Researcher: The target is an IS200/IS605 family transposase from Bacteroidota. Its site combines strands, adjoining loops and helices.

Target sequence: MAYLKIWIHAVWGTKNRQPILKPPILNTICTHIAGNAKDKGIYIDRINGHDDHVHVLMLLKADLSIAKQIQLLKGESAYWANKNNLINGVFEWSAQYFAASVSNDKVNLVRNYIDRQQTHHQRRTFQEEYQIFLKGIGYIEGDFS

The starting minibinder, 63 residues in three helices: SEEEQIEITGGLMEFVADIASMLSEEERELLQRLLDELQNAKSEKQFEERYKKLIKAIKKILS

Modelled complex:
């Protein structure tokens, strides 16, 4: 038997960045995803987000690809949300996601980052959030020189 | 700081997820690898090098 411990930090958004995850919707959908993951033997350490996206810190199941594991979580949660009329209208995730592995020494940092998603966005002005996004794509490249 | 590095990486993950529909499979695989490398940088210098590499790749794809 092989022991596998691969930490994954995954991000995906709502279709067309629609802000359908405003409270209490965000907490409800995140709680459901965590419960469904547990039923499938998928360990989610943290799940949080904001109006139009979620971040997940989870362990990769030994018998699943990253793509399949994420598809299972996204597909079931959208089905459940629509079946239960969680929002007015159709609940859809974007088809897209991105994921990165997390070394053991960075797991706690990523966990804290995910925990701060609500507070992080509330404490920052729109201008500060926009500048961080631009820095992320290298628009203000001199900030690193 | 490591906290700032994680915040920058998280923001880039959100951005790349937003544009993923415009990417070829090869471009997605490249950005996936570069994000993984950035997330796991072990020094400030390594982070800066990997950050620059990722931004250059994004700019080339979007040009």
């Amino acid at each position: 038997m092989a022991y596998l411990k691969i930490w994954i930090h995954a991000v995906w958004g709502t279709k067309n960045r629609q802000p359908i995850l405003k409270p209490p919707i965000l907490n409800t959908i995140c709680t459901h995803i965590a419960g469904n993951a547990k039923d499938k033997g998928i360990y989610i350490d943290r799940i949080n987000g904001h109006d139009d996206h979620v971040h997940v810190l989870m362990l990769l199941k030994a018998d699943l690809s990253i793509a399949k594991q994420i598809q299972l979580l996204k597909g079931e949660s959208a089905y459940w949300a629509n079946k239960n009329n969680l929002i007015n209208g159709v609940f859809e995730w974007s088809a897209q996601y991105f994921a990165a592995s997390v070394s053991n020494d960075k797991v706690n940092l990523v966990r804290n980052y995910i925990d701060r998603q609500q507070t992080h966005h509330q404490r920052r002005t729109f201008q500060e959030e926009y500048q961080i996004f631009l820095k992320g794509i290298g628009y203000i490249e001199g900030d690193f020189s | 700081s490591e906290e700032e590095q994680i915040e920058i990486t998280g923001g880039l993950m959100e951005f790349v997820a937003d544009i993923a529909s415009m990417l070829s499979e090869e471009e997605r695989e490249l950005l996936q690898r570069l994000l993984d490398e950035l997330q796991n940088a072990k020094s400030e210098k390594q982070f800066e090098e990997r950050y620059k590499k990722l931004i250059k790749a994004i700019k080339k794809i979007l040009s």

Modeller: All the structures and binding outcomes here are computational estimates, and none has been measured.

Researcher: Is swapping the binder's serine 21 to leucine expected to increase affinity?

Modeller: No, a decrease is expected, so the starting design remains our reference. In helix 1, Ser21 only grazes target Gln96, whereas leucine rests against it. A greasy side chain may suit that polar neighbour poorly.

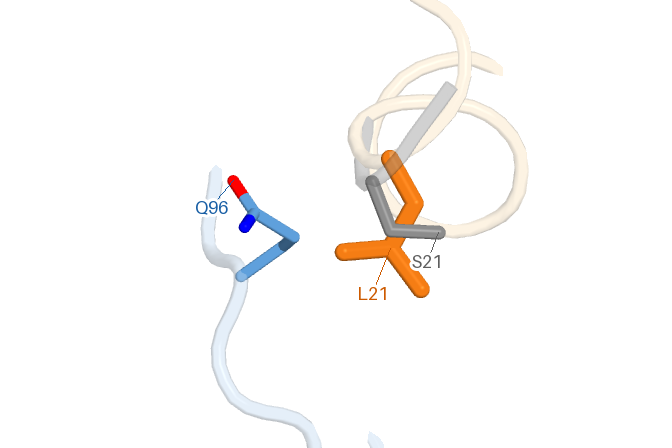
Serine 21 to leucine, with the old side chain gray, the new one orange and target Gln96 blue. Each close-up shows one of several predicted models, with close polar atoms joined by dashes; the text follows the consensus of the predictions, so the two can differ.

Researcher: Would serine 21 to glutamine plus glutamine 39 to glutamate tighten or loosen the grip?

Modeller: Loosen it, by prediction. Gln21 just brushes target Asn16 and Gln96. In helix 2, position 39 trades a hydrogen bond to target His9 and packing against Ala100 for Val102 contact and a backbone hydrogen bond to Lys106. Either swap could be responsible.

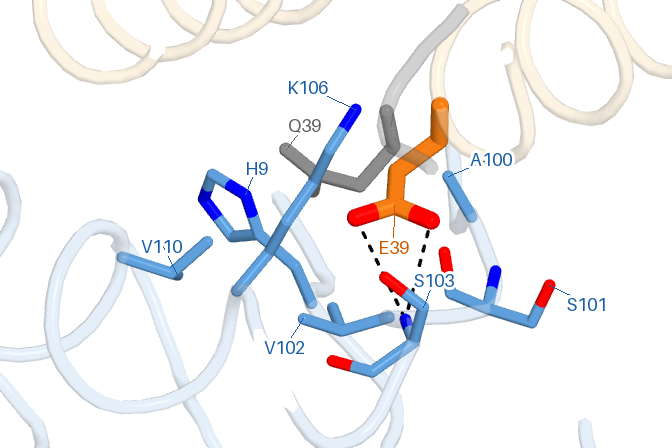
Glutamine 39 to glutamate, with target residues including His9, Ala100, Val102 and Lys106.

Researcher: Is aspartate 18 to threonine a gain, a loss or neutral for binding?

Modeller: Neutral, as modelled. This helix 1 position keeps its packing against target Arg17 but loses their salt bridge, suggesting the bridge contributes little overall.

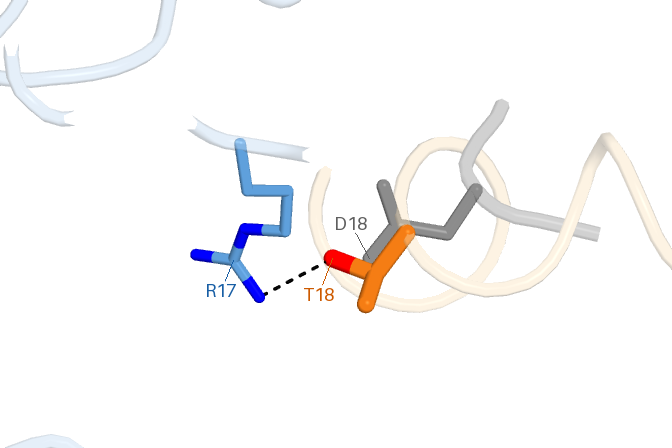
Aspartate 18 to threonine beside target Arg17.

Researcher: Rank glycine 10 to leucine plus arginine 28 to leucine against the reference.

Modeller: The reference is predicted to bind far more strongly. There, Gly10 in helix 1 skims target His55 and Tyr113, while Arg28 in helix 2 hydrogen-bonds to Gln96 and lies against Phe98. The variant cannot be placed reliably, so contacts cannot show which swap hurts.

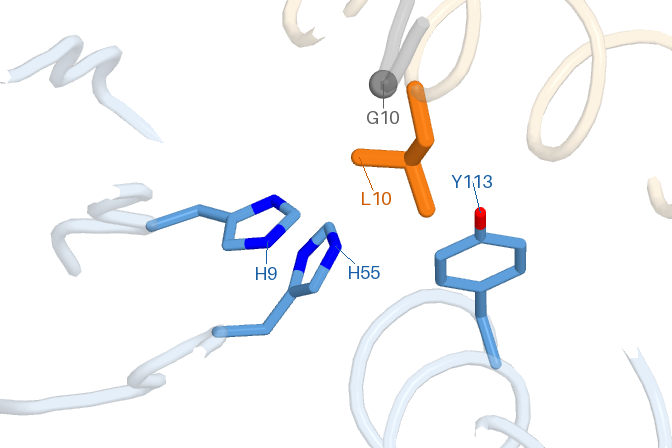
Glycine 10 to leucine, with target His9, His55 and Tyr113.

Researcher: Does binding get worse or better with serine 21 to alanine?

Modeller: Most likely neither, the prediction says. Both side chains hardly reach target Gln96, so the serine hydroxyl seems dispensable.

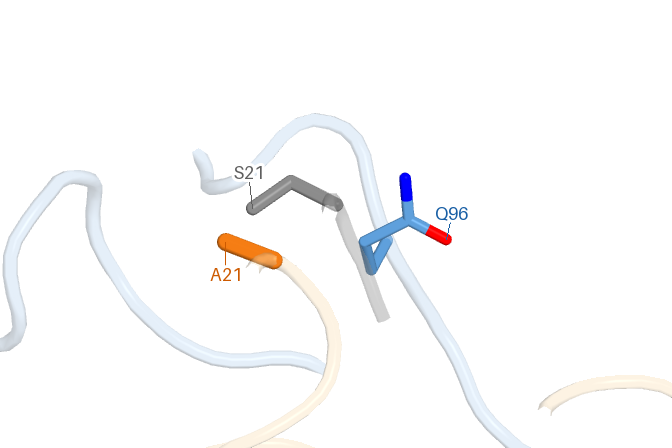
Serine 21 to alanine near target Gln96.

Researcher: Is the phenylalanine 15 to tryptophan variant predicted to bind more strongly?

Modeller: No, it is predicted to be weaker. Phe15 in helix 1 sits against target Phe133. Tryptophan also reaches Tyr130, but the binder shifts, perhaps to accommodate the larger ring.

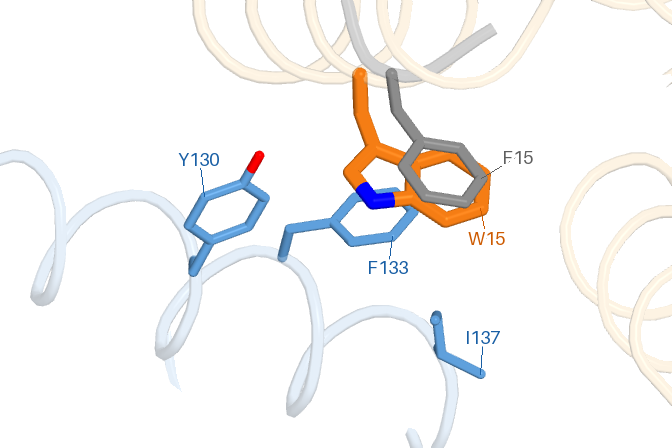
Phenylalanine 15 to tryptophan, with target Tyr130, Phe133 and Ile137.

Researcher: Is serine 21 to aspartate plus glutamate 48 to serine expected to increase affinity?

Modeller: Yes, an increase is expected, and this becomes the reference. Asp21 turns a glancing contact with target Gln96 into a hydrogen bond. In helix 3, Ser48 meets target Ile140, where glutamate had no stable partner. A short hydrogen-bond acceptor plausibly suits the polar loop around Gln96, but neither swap can be credited alone.

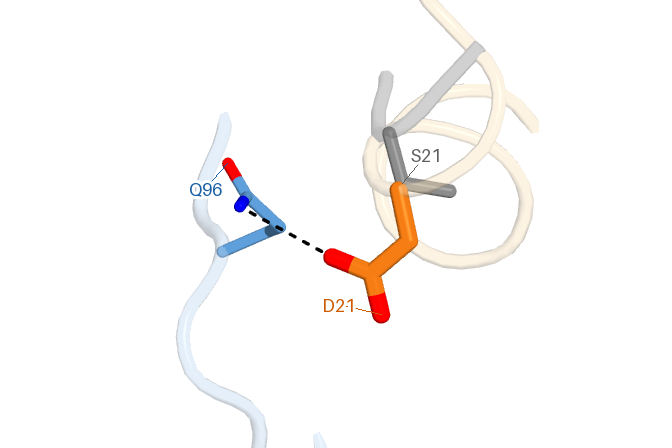
Serine 21 to aspartate near target Gln96.

Researcher: Would aspartate 18 to arginine tighten or loosen the grip?

Modeller: Tighten it, as computed, so Arg18 joins the reference. Aspartate pairs with target Arg17 and hydrogen-bonds to His53. Arginine instead forms a salt bridge with Asp52 and lies along Arg17, His53 and Phe126. Its reach and broader packing probably outweigh having another positive charge nearby.

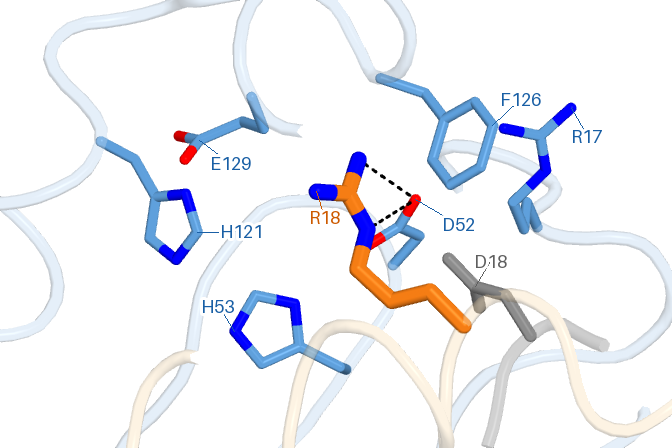
Aspartate 18 to arginine, with target residues including Arg17, Asp52, His53 and Phe126.

Researcher: Label glycine 10 to isoleucine as gain, loss or neutral.

Modeller: A large predicted gain, and it is carried forward. Glycine offers a backbone hydrogen bond to target Tyr113, while isoleucine nestles against His9, Val110 and Tyr113, probably filling vacant space with nonpolar surface. Binder Glu14 also gains a hydrogen bond to target Gln117, although binder Ile6 loses some packing. The earlier leucine result may therefore reflect leucine's different shape or the accompanying loss of Arg28.

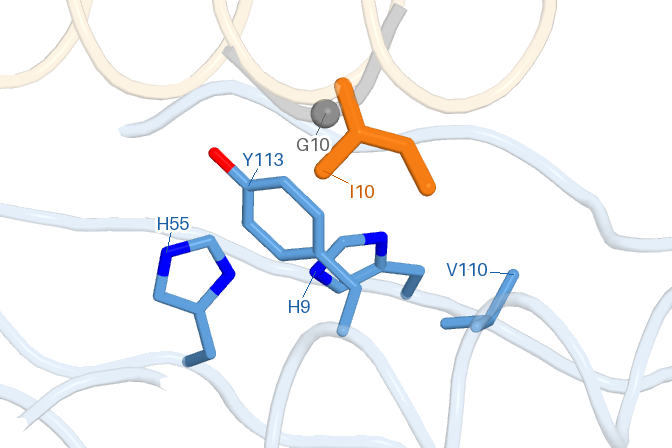
Glycine 10 to isoleucine, with target His9, His55, Val110 and Tyr113.

Researcher: Which binds more strongly, serine 48 to lysine or the reference?

Modeller: Neither; they are predicted to be equivalent, and serine stays. In this reference Ser48 has no lasting target contact. Lysine reaches target Ile140, apparently to little effect.

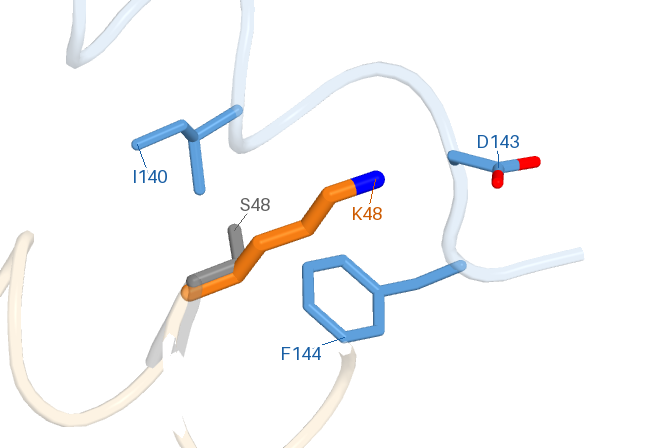
Serine 48 to lysine, with target Ile140, Asp143 and Phe144.

Researcher: Is binding worse or better with glutamate 29 to aspartate?

Modeller: Most likely neither, as modelled. Neither residue engages the target consistently from this spot in helix 2, and the charge is unchanged.

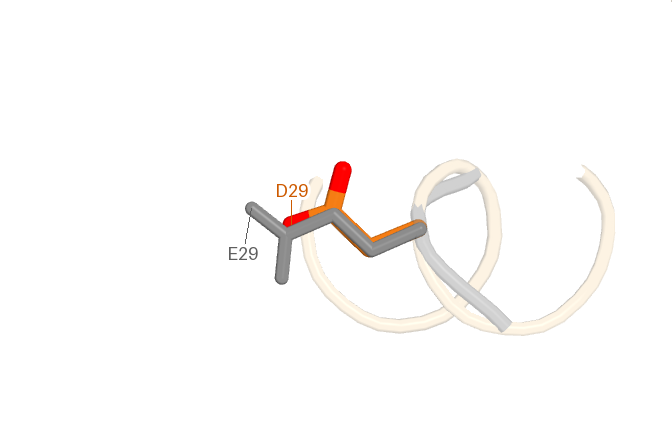
Glutamate 29 to aspartate, with no target residue close enough to draw.

Researcher: Is the glycine 11 to arginine variant predicted to bind more strongly?

Modeller: No, the prediction is comparable. Gly11 in helix 1 scarcely meets target Tyr113 and Phe133. Arginine packs against both and His120, and forms a salt bridge with Glu129. However, it approaches the target's positive Arg124, and binder Arg18 loses its own bridge to Glu129, so the effects may cancel.

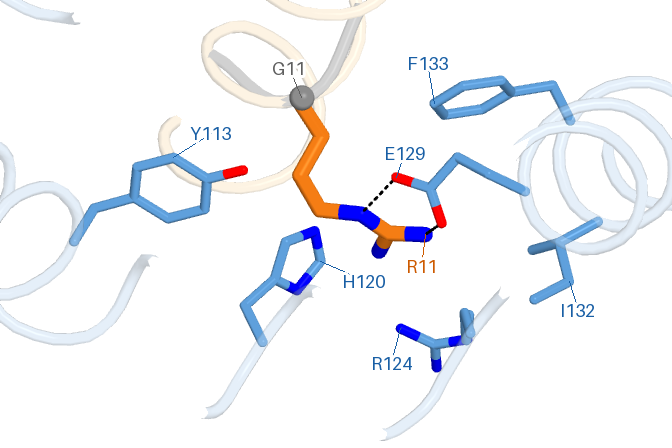
Glycine 11 to arginine, with target residues including Tyr113, Arg124, Glu129 and Phe133.

Researcher: Is combining glycine 11 to arginine with serine 48 to lysine expected to increase affinity?

Modeller: No change is expected. Arg11 makes the same contacts and Lys48 reaches target Ile140, while Arg18 again loses target Glu129. Neither swap is kept.

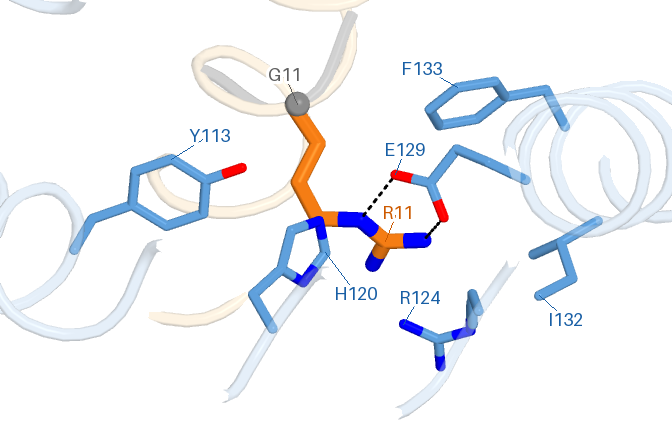
Glycine 11 to arginine in the paired variant, with target residues including His120, Arg124 and Glu129.

Researcher: Would glutamate 2 to methionine tighten or loosen the grip?

Modeller: Likely neither, by prediction. A salt bridge from the start of helix 1 to target Lys106 gives way to a faint contact. That bridge may matter little, or new packing elsewhere, such as binder Ile6 against target Leu109, may compensate.

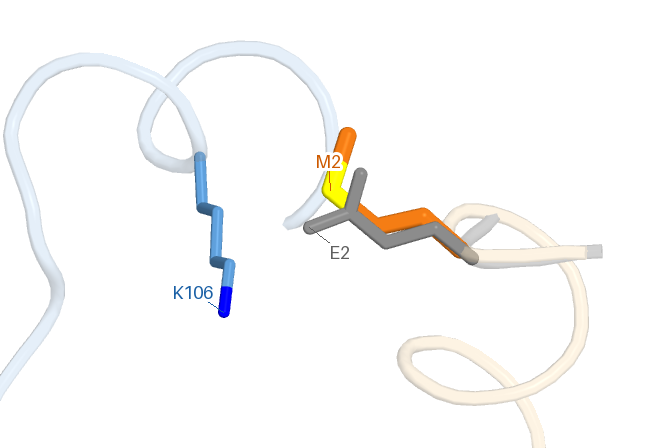
Glutamate 2 to methionine near target Lys106.

Researcher: Is glutamate 7 to aspartate a gain, a loss or neutral?

Modeller: Neutral, as computed. The shorter acid in helix 1 preserves the salt bridge to target Arg116, so either length seems to serve.

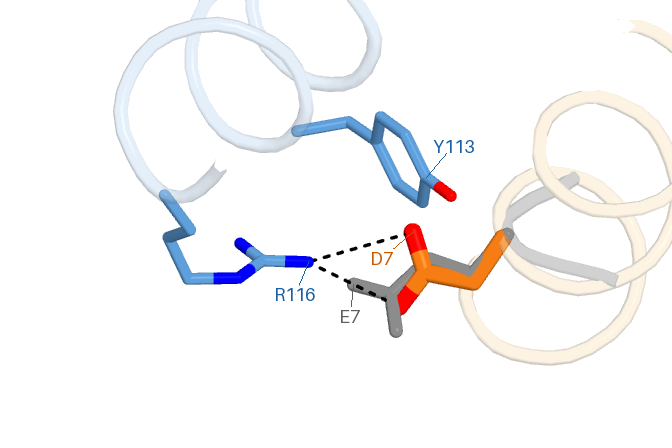
Glutamate 7 to aspartate, with target Tyr113 and Arg116.

Researcher: Rank valine 16 to alanine against the reference.

Modeller: Their predicted binding is equivalent, so the reference stands. Alanine in helix 1 still contacts target Phe98, suggesting valine's extra bulk is unnecessary.

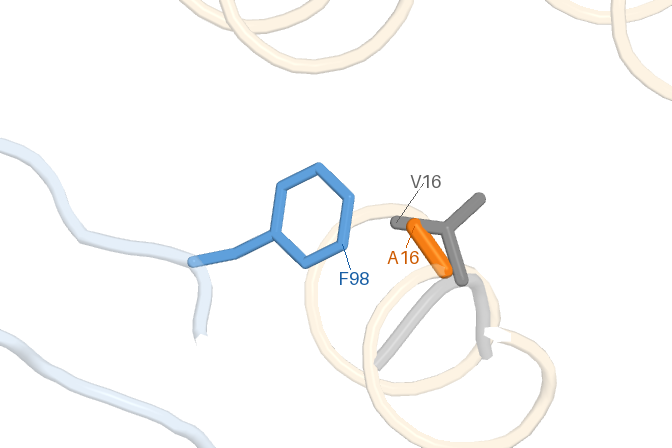
Valine 16 to alanine beside target Phe98.

Researcher: Which design is best overall?

Modeller: The one carrying glycine 10 to isoleucine, aspartate 18 to arginine, serine 21 to aspartate and glutamate 48 to serine. It is predicted to bind far better than the start, with a confidently modelled interface.

Final sequence: SEEEQIEITIGLMEFVARIADMLSEEERELLQRLLDELQNAKSEKQFSERYKKLIKAIKKILS

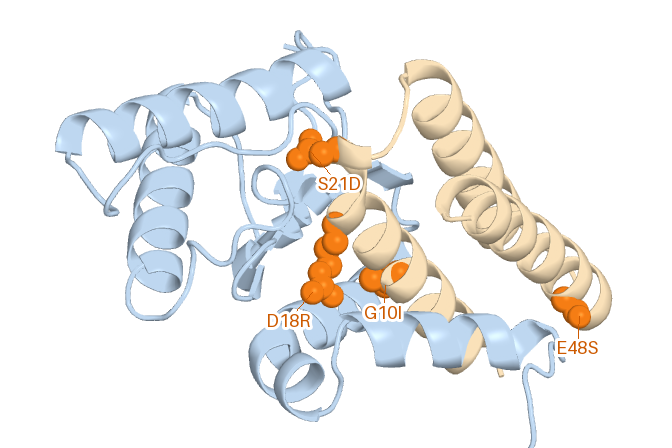
The final complex, with the target pale blue, the binder pale orange and side chains that differ from the start as orange spheres.

Researcher: What does this target want from a binder?

Modeller: The predictions favor a first helix that matches each patch of the site. That means branched, nonpolar isoleucine at 10 against target His9, Val110 and Tyr113, and long, positive arginine at 18 reaching Asp52 and Glu129. Aspartate at 21 is favored together with serine at 48; in the final model it hydrogen-bonds to target Ser94 and the Asn16 backbone rather than Gln96.

Around these, binder Glu14 hydrogen-bonds to target His53, His55, Gln117 and His121. Binder Met13, Arg28, Gln32 and Leu35 help cover target Phe98, while binder Phe15, Tyr51 and Ile55 meet the target helix bearing Phe133. Apart from Phe15, their value is inferred from contacts, since none is swapped alone.

The predictions argue against leucine at 21, tryptophan at 15, glutamine at 21 paired with glutamate at 39, and especially leucines at both 10 and 28. They are indifferent to the swaps at 2, 7, 11, 16 and 29, and to lysine at 48. Added contacts appear most useful when they fill empty space or reach a complementary partner without taking it from another binder residue.